Engineer: The binder covers a mostly helical surface, part hydrophobic and part charged, on an RNA polymerase sigma-70 region 4 domain-containing protein from Paenibacillus.

The target sequence is: METYTWSTAYVDLLKEINILEMRLRDLKTDLIGAERAYQRSFVKMTASYSGMPSGSGTNIQAMDYAEMLQNEIIMIEHTLERKNETKREMEQEMGDMQSLERRIAFKRDVEQKSLQQIALDLNFSYSWVSKISARTERLKVS

The starting antibody Fv is: VH: EVQLQQSGAELVKPGASVKLSCTASGFPIFFYLIHWVKQRPEQGLEWIGRIAPSNGNTRYDPKFQGKATITADTSSNSAYLQVSSLTSEDTAVYYCARQPYTGYATDYWGQGTSVTVSS VL: DIQMTQTTSSLSASLGDRVTISCRASQDISGYLNWYQQKPDGTVKLLIYYTNQLHSGVPSRFSGSGSGTDYSLTISNLEQEDVATYFCQQDKYYPYTFGGGTKLEIK

Structure prediction before any mutation:
Amino acid sequence: METYTWSTAYVDLLKEINILEMRLRDLKTDLIGAERAYQRSFVKMTASYSGMPSGSGTNIQAMDYAEMLQNEIIMIEHTLERKNETKREMEQEMGDMQSLERRIAFKRDVEQKSLQQIALDLNFSYSWVSKISARTERLKVS
Amino acid sequence: EVQLQQSGAELVKPGASVKLSCTASGFPIFFYLIHWVKQRPEQGLEWIGRIAPSNGNTRYDPKFQGKATITADTSSNSAYLQVSSLTSEDTAVYYCARQPYTGYATDYWGQGTSVTVSS
Amino acid sequence: DIQMTQTTSSLSASLGDRVTISCRASQDISGYLNWYQQKPDGTVKLLIYYTNQLHSGVPSRFSGSGSGTDYSLTISNLEQEDVATYFCQQDKYYPYTFGGGTKLEIK
């Protein structure tokens, strides 16, 4: 009896998506900082001159930095969209697998179904599905 | 207090264009995404698209590509939706909404603008 | 495009009741599911984002749950102010799409 293992290409894709999502969180955190810096500069400017609250010096730098961060966020989101489309295509191909072990592993780890639901879906006993599930590799992305 | 104030109701002829406005107060739109949503009574809510006001980057539902044009003006703290070649299918209420870059969702909505296309 | 289905188009309940509104996506949206409330006057407010995160200022009697393709909004201890239409929306894939709405009335 063969033990089902996940394809290297699929696991690598999931890791790439995770790395991009981590960078996205870092950029969004930096953007919060840039917005706060903009607000502090705006308040300081209006307090010192009763006229136009315009960006100068620090305010312009905060806006330029924020725009740079926003551009990078948009670029990374576009990249994630393409990679998630590839992931979806790979998952569709894996969902058509014929072997029982692969079907159980896919429903468990990708569709996130309980072993009870998998047993109902495939018309097998819970104990049989549980036994086969224990022989299959878990999908690990972190 | 975060507010999005939308322009008033429009009664327009088929074939014309309309430009709706959405003016923010309580936050600078430069740091947010601005979305537009269409609501017809029988069709529910439809996402039209969104703009990043800082750089003008837009994204549209393909159904609205070429039909709708989203723009923004950071100096007036406003976003705009232009709908062209109006038909009866365009009779709807149009909402603007903001999305923070750090959020998953549009957290504040305008009051909506009713557009009626009549012959 | 991802279809969002709210099979119940309207429901009627009594003050103090607990109601659950269901939403199903045509494919996995990995928890990228939001809930909006539209009052009869047309006012739209965010209630819940990312499946179960309560938006600021929203009463704790609202809660969300779900995963994959199946999601729900639960309103406990119904109040008169909860008379509204509730929409689910996915924001994982462009274009963003909404459910058809569930109109809640107090009998």
């Amino acid at each position: 009896m063969e033990t089902y293992t996940w394809s290297t290409a699929y696991v690598d894709l999931l890791k790439e998506i995770n790395i991009l999502e981590m960078r996205l969180r870092d950029l969004k955190t930096d953007l919060i900082g840039a917005e706060r810096a903009y607000q502090r500069s705006f308040v300081k400017m209006t307090a010192s001159y009763s006229g136009m609250p315009s960006g100068s010096g620090t305010n312009i730098q905060a806006m330029d930095y924020a725009e740079m961060l926003q551009n990078e966020i948009i670029m990374i989101e576009h990249t994630l969209e393409r990679k998630n489309e590839t992931k979806r295509e790979m998952e569709q191909e894996m969902g058509d697998m014929q072997s029982l072990e692969r079907r159980i592993a896919f429903k468990r780890d990708v569709e996130q179904k309980s072993l009870q639901q998998i047993a109902l879906d495939l018309n097998f006993s819970y104990s049989w599905v549980s036994k086969i599930s224990a022989r299959t590799e878990r999908l690990k992305v972190s | 207090e975060v507010q999005l104030q939308q322009s008033g109701a429009e009664l327009v002829k088929p074939g014309a264009s309309v430009k709706l406005s959405c003016t923010a107060s309580g936050f600078p739109i430069f740091f947010y995404l601005i979305h537009w949503v269409k609501q017809r009574p029988e069709q529910g809510l439809e996402w039209i698209g969104r703009i990043a006001p800082s750089n003008g980057n837009t994204r549209y539902d393909p159904k609205f590509q070429g039909k709708a044009t989203i723009t923004a003006d950071t100096s007036s703290n406003s976003a705009y939706l232009q709908v062209s070649s109006l038909t009866s299918e365009d009779t709807a209420v149009y909402y603007c909404a903001r999305q923070p870059y750090t959020g998953y969702a549009t957290d504040y909505w305008g009051q909506g603008t009713s557009v009626t296309v009549s012959s | 495009d991802i279809q969002m289905t709210q099979t119940t188009s309207s429901l009627s309940a009594s003050l103090g009741d607990r109601v659950t509104i269901s939403c199903r996506a045509s494919q996995d949206i990995s928890g990228y599911l939001n809930w909006y409330q539209q009052k009869p006057d047309g006012t739209v407010k965010l209630l819940i984002y990312y499946t179960n995160q309560l938006h600021s200022g929203v009463p704790s009697r609202f809660s969300g749950s779900g995963s994959g393709t199946d999601y729900s909004l639960t309103i406990s201890n119904l109040e008169q102010e909860d008379v509204a239409t509730y929409f689910c929306q996915q924001d994982k894939y462009y274009p963003y799409t909404f459910g058809g709405g569930t109109k809640l009335e107090i009998k």

Where do they meet?

Analyst: The structures and outcomes here are a model's predictions, unverified by measurement. Numbering runs sequentially along each chain, not by an antibody scheme. Heavy CDR-H1 lies against target E35, Y38, M63 and A66. Heavy CDR-H2 reaches target Q70, N71, I74 and E81, and heavy CDR-H3 meets target K28, L31, I32, Q70 and I73. Light K92 sits near the similarly charged target K87.

Engineer: Does heavy L33->T/light H55->Q/light Y94->T make the binder bind better?

Analyst: No, it is predicted to bind far worse, with no reliable placement on the target. Heavy L33 and light H55 have no stable target contact beforehand, and light Y94 only grazes target E81, so the contacts don't explain the drop.

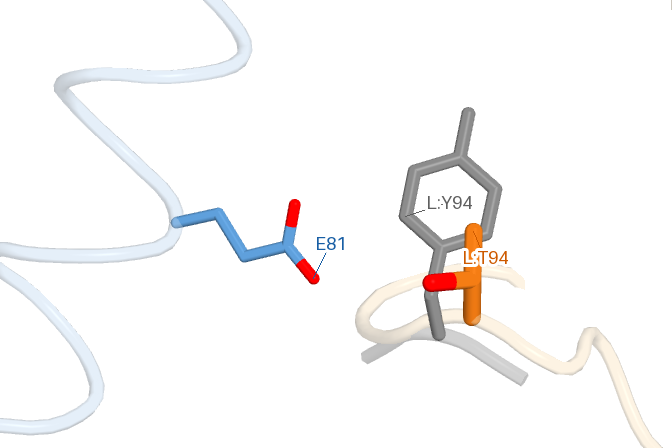
Light Y94->T beside target E81, with the old side chain gray, the new one orange and target residues blue. Each close-up shows one of several predicted models, with close polar atoms joined by dashes; the description keeps to bonds found in a majority of the models.

Engineer: How do you rate heavy R59->I/T102->D?

Analyst: Very harmful, most likely: the model cannot settle on a complex. Isoleucine cannot keep the salt bridge from heavy R59 to target E81. Heavy T102 rests against target K28 and I32, and aspartate brings a charge beside that hydrophobic isoleucine. Either could be costly.

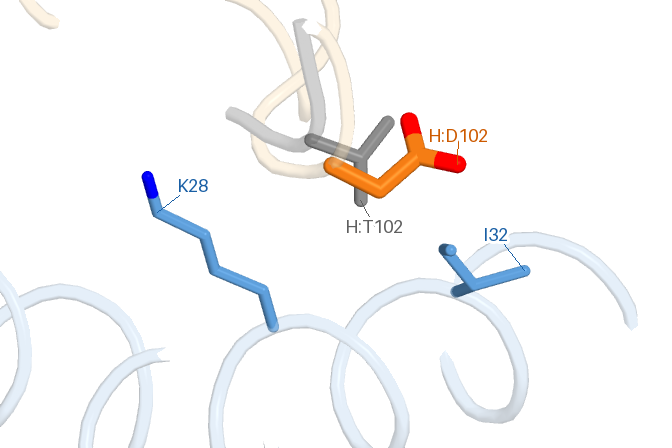
Heavy T102->D with target K28 and I32.

Engineer: Is binding preserved with heavy F31->N/N57->L?

Analyst: No, predicted binding is greatly reduced, and the docking is uncertain. Heavy F31 lies against target E35, Y38 and A66, a surface that a small polar asparagine probably covers poorly. Heavy N57, which touches target I74, changes too, so the blame cannot be assigned.

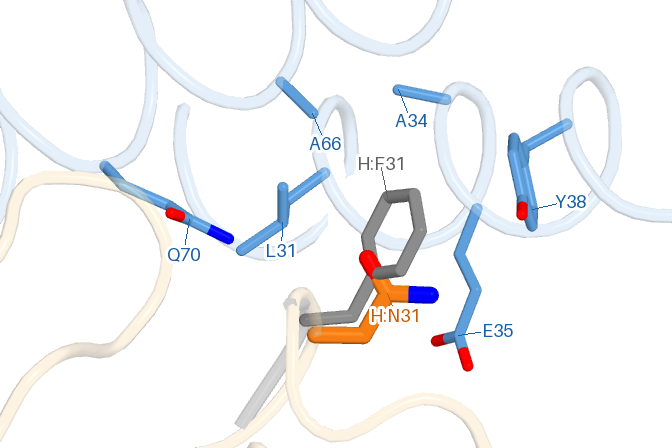
Heavy F31->N overlaid on the earlier pose, near target E35, Y38 and A66.

Engineer: Is light Y32->K/Y93->M bad news for binding?

Analyst: No, the prediction is good news, and this candidate becomes the best design so far. Light Y93 only brushes target N84, and neither light Y32 nor the two new residues touch the target consistently. The contacts leave the gain unexplained, but both mutations carry forward.

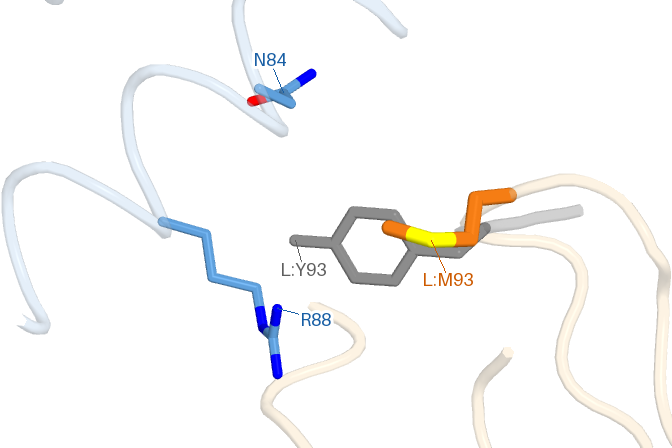
Light Y93->M with target N84 and R88.

Engineer: Is heavy N57->Y/Y101->H worse than the best design so far?

Analyst: Yes, far worse in the model. Tyrosine at heavy 57 still meets target I74. Histidine at heavy 101 keeps target L31 and the hydrogen bond to target Q70, but trades target I73 for I74 and loses the backbone hydrogen bond to target K28. Although heavy T102 picks up target L31, the smaller, more polar ring may suit this hydrophobic patch less well.

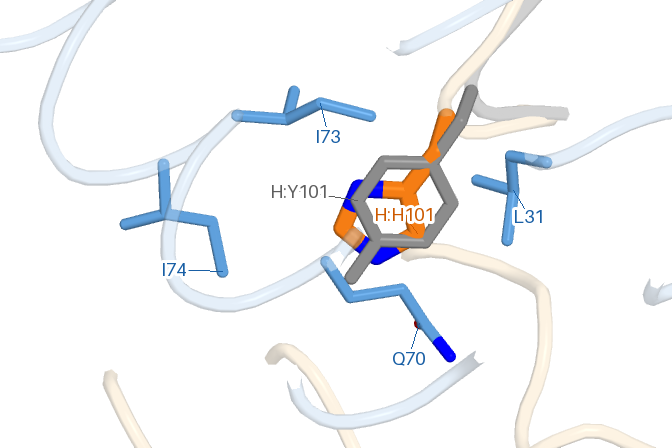
Heavy Y101->H among target L31, Q70, I73 and I74.

Engineer: Does heavy Y32->R/N57->R/Y101->H improve binding?

Analyst: No, predicted binding falls sharply, and no dependable pose emerges. Besides repeating the histidine, this removes the heavy Y32 hydrogen bond to target E35 and puts a long, charged side chain at heavy 57, beside target I74. Arginine at heavy 32 could in principle pair with target E35, but there is no evidence that it does.

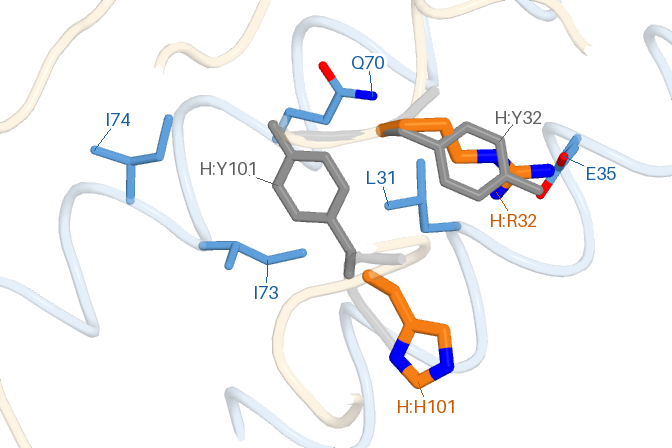
Heavy Y101->H/Y32->R overlaid on the earlier pose, near target L31, E35, Q70 and I73.

Engineer: What is your rating of heavy S54->V/T102->I?

Analyst: Strongly harmful, most likely, with the binder's position unresolved. Heavy S54 hydrogen-bonds to target Q70, which a valine side chain cannot do. Isoleucine also adds bulk where heavy T102 meets target K28 and I32. This candidate cannot separate the two.

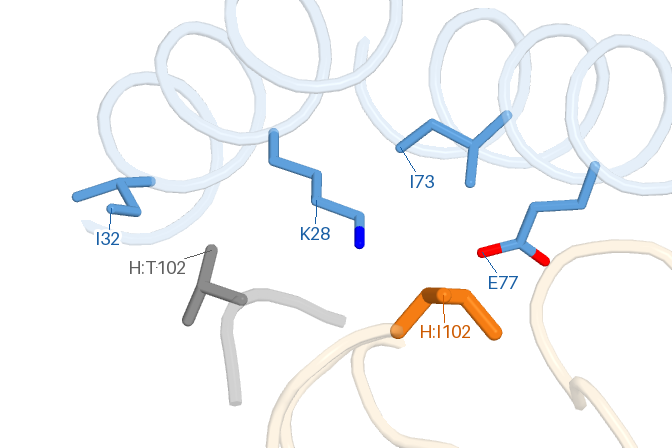
Heavy T102->I overlaid on the earlier pose, near target K28, I32, I73 and E77.

Engineer: Does binding survive heavy L33->T/N57->Y/Y101->L?

Analyst: It is predicted to be much reduced. Heavy 33 stays out of contact, and heavy 57 keeps target I74. Leucine at heavy 101 retains only target L31, losing target K28, Q70 and I73. Hydrophobicity alone may not replace the ring's reach, though every mutation at heavy 101 so far comes with one at heavy 57.

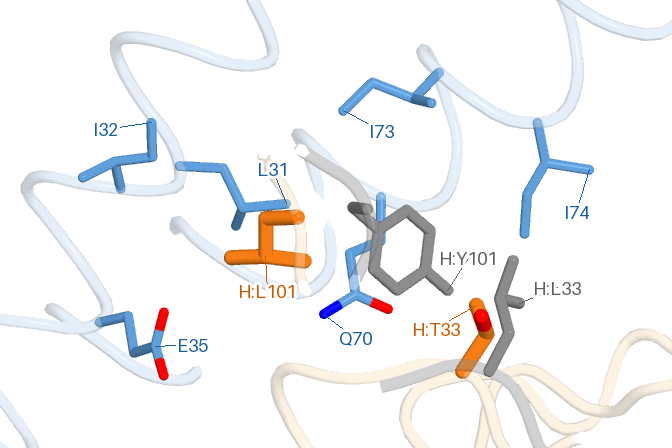
Heavy Y101->L/L33->T with target L31, Q70, I73 and I74.

Engineer: Is heavy F31->E/S54->K bad news?

Analyst: Yes, very bad news for predicted binding, and the model finds no convincing arrangement. Glutamate replaces the heavy F31 ring beside the negative target E35, inviting repulsion. Lysine is probably too long to reproduce the hydrogen bond from heavy S54 to target Q70.

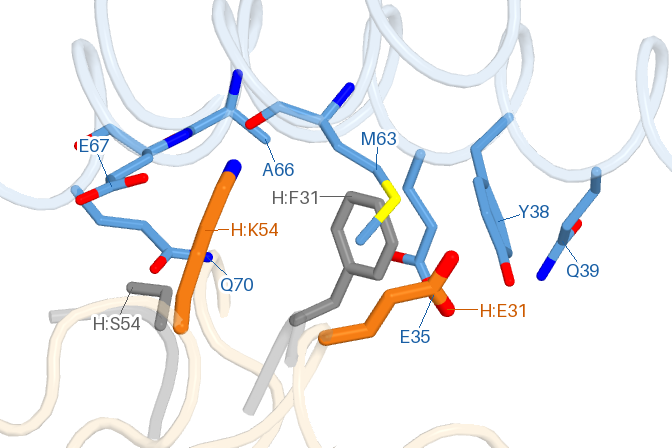
Heavy F31->E/S54->K overlaid on the earlier pose, near target E35, Y38, A66 and Q70.

Engineer: Does heavy P28->V/F30->I/F31->H bind worse than the best design so far?

Analyst: Yes, far worse by prediction, without a trustworthy pose. Heavy P28 and F31 both lean on target Y38, while heavy F30 covers target M63 and E67. Removing the proline and both phenylalanines may cost loop shape as well as nonpolar contact.

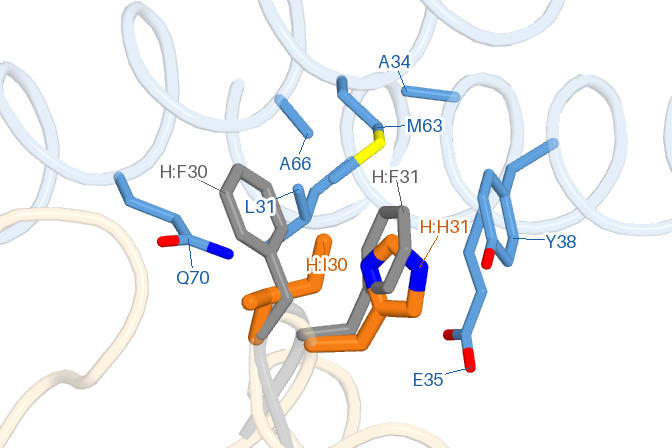
Heavy F31->H/F30->I overlaid on the earlier pose, near target E35, Y38, M63 and A66.

Engineer: Does heavy Y101->F/heavy T106->M/light Y94->T strengthen binding?

Analyst: No, predicted binding stays about the same, so these are not kept. Phenylalanine at heavy 101 loses the hydrogen bonds to target K28 and Q70, yet contacts target L31, Q70, I73 and I74. That suggests the large ring matters more than its hydroxyl. However, light T94 gains hydrogen bonds to target E81, which light M93 now touches too, so gains may mask a loss. Heavy 106 stays clear of the target.

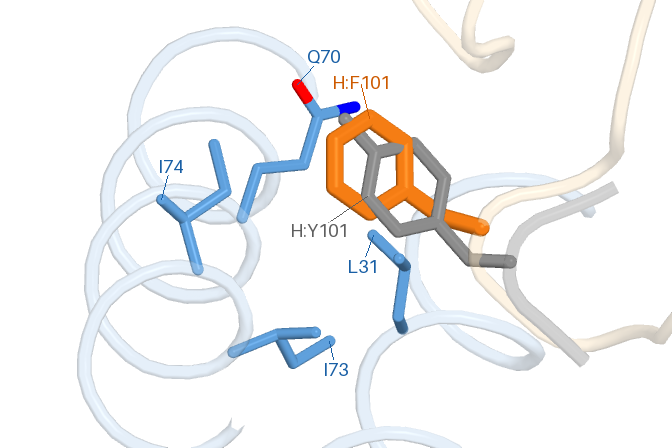
Heavy Y101->F among target L31, Q70, I73 and I74.

Engineer: How would you rate heavy Y32->V/light Y94->N?

Analyst: Harmful, most likely. Valine gives up the heavy Y32 hydrogen bond to target E35, and heavy Y101 loses its backbone bond to target K28. Light N94 gains a backbone hydrogen bond to target E81, apparently too little to compensate.

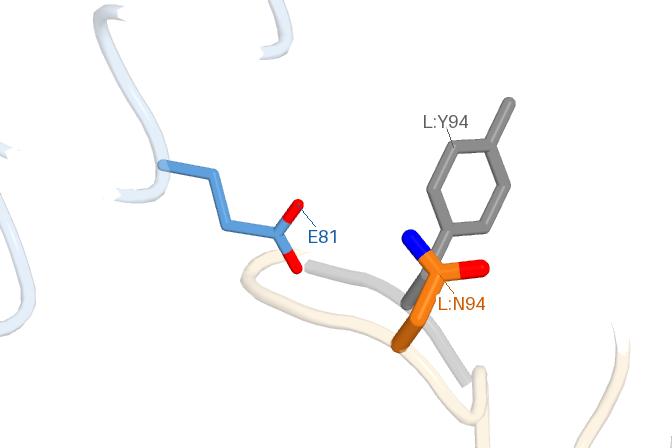
Light Y94->N beside target E81.

Engineer: Is binding maintained with heavy F30->I/N55->S?

Analyst: No, the model has it reduced. Isoleucine at heavy 30 keeps target M63 and the backbone hydrogen bond to target Q70, but loses target E67. Serine at heavy 55 seems too short for asparagine's hydrogen bond to target N71. Heavy Y101 gains target I74 but loses its bond to target K28, while heavy Y32 lets go of target E35 and heavy N57 of target I74.

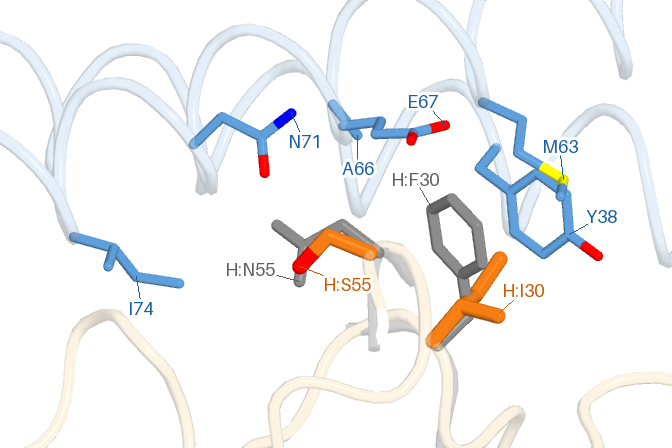
Heavy F30->I/N55->S with target M63, E67 and N71.

Engineer: Is heavy A52->V/heavy Y104->D/light K92->F bad news for binding?

Analyst: No, it is good news in the model, and all three join the best design so far. Heavy A52 scarcely reaches target I74, whereas the larger valine nestles against target Q70 and I74. Heavy 104 and light 92 have no stable contacts beforehand; now heavy D104 forms a salt bridge with target K28, and light F92 rests on target N84. Heavy Y101 exchanges its backbone bond to target K28 for packing. Any of the three could contribute.

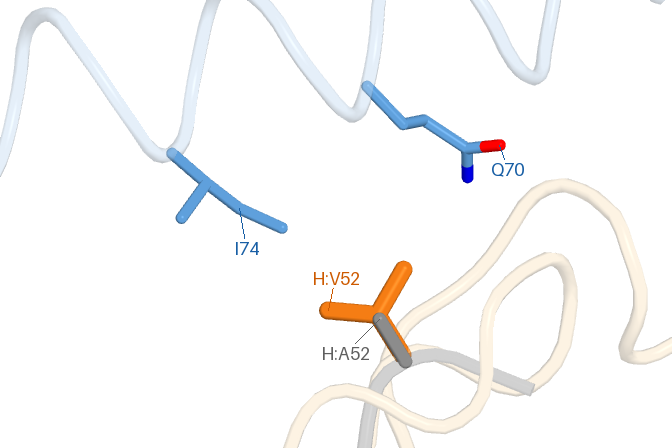
Heavy A52->V with target Q70 and I74.

Engineer: Is heavy T102->I/light H55->Q worse than the best design so far?

Analyst: No, they are predicted to be comparable, and the pair is not kept. Heavy 102 moves from target I32 to I73, I74 and E77, with a backbone hydrogen bond to target K28. Heavy R50 and light Y94 also engage target E77, but heavy F30, S54 and Y101 lose contacts with target Q70, so the exchanges may cancel. Light 55 remains out of contact. This hints that heavy S54->V drives the earlier drop with heavy T102->I, though the background differs.

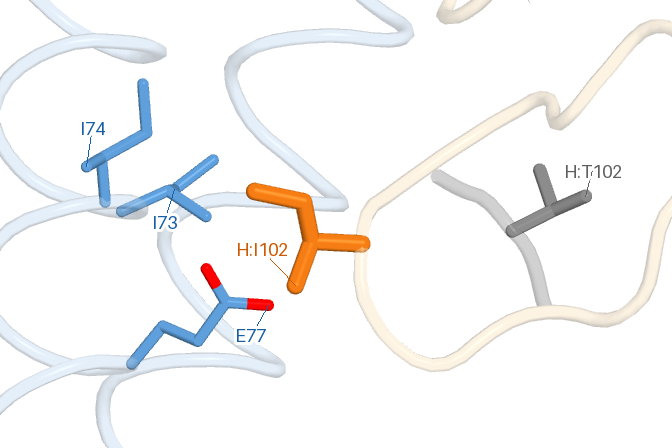
Heavy T102->I with the old binder overlaid on the new pose, near target I73, I74 and E77.

Engineer: Which design is best overall?

Analyst: The one with heavy A52->V/Y104->D and light Y32->K/K92->F/Y93->M, predicted to bind far better than the start. Its confidently modelled interface also has salt bridges from light K32 to target E21 and from light D28 to target K87, plus a hydrogen bond from light Q27 to target R88.

Its sequence is: VH: EVQLQQSGAELVKPGASVKLSCTASGFPIFFYLIHWVKQRPEQGLEWIGRIVPSNGNTRYDPKFQGKATITADTSSNSAYLQVSSLTSEDTAVYYCARQPYTGDATDYWGQGTSVTVSS VL: DIQMTQTTSSLSASLGDRVTISCRASQDISGKLNWYQQKPDGTVKLLIYYTNQLHSGVPSRFSGSGSGTDYSLTISNLEQEDVATYFCQQDFMYPYTFGGGTKLEIK

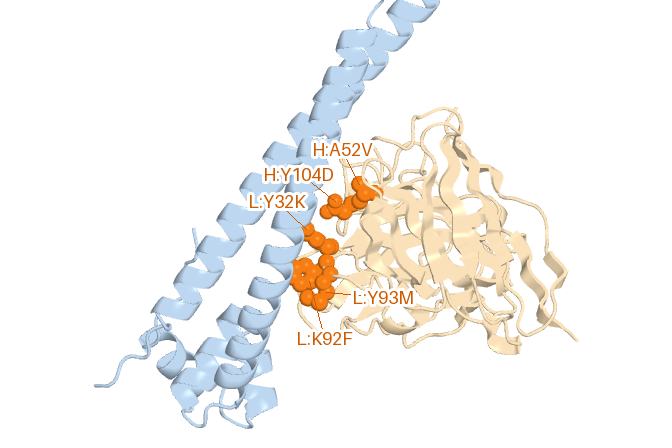
The final complex, with the target pale blue, the binder pale orange and side chains that differ from the start as orange spheres.

Engineer: What does this target want from a binder?

Analyst: The predictions favor a large aromatic ring at heavy 101 against target L31, Q70 and I73, and heavy P28, F30 and F31 over target Y38, M63 and A66. They favor hydrogen-bonding side chains at heavy Y32, S54 and N55 for target E35, Q70 and N71, with compact heavy V52 and N57 beside target I74. Around these, they favor complementary charges: heavy D104 for target K28, heavy R59 for target E81 and light K32 for target E21. Light 92 accommodates a neutral ring against target N84.

Because the mutations come in groups, each preference is an inference. The predictions argue against smaller or more polar replacements at heavy 31 and 101, larger side chains at heavy 54 and 57, and giving up the hydrogen bonds to target E35 and N71.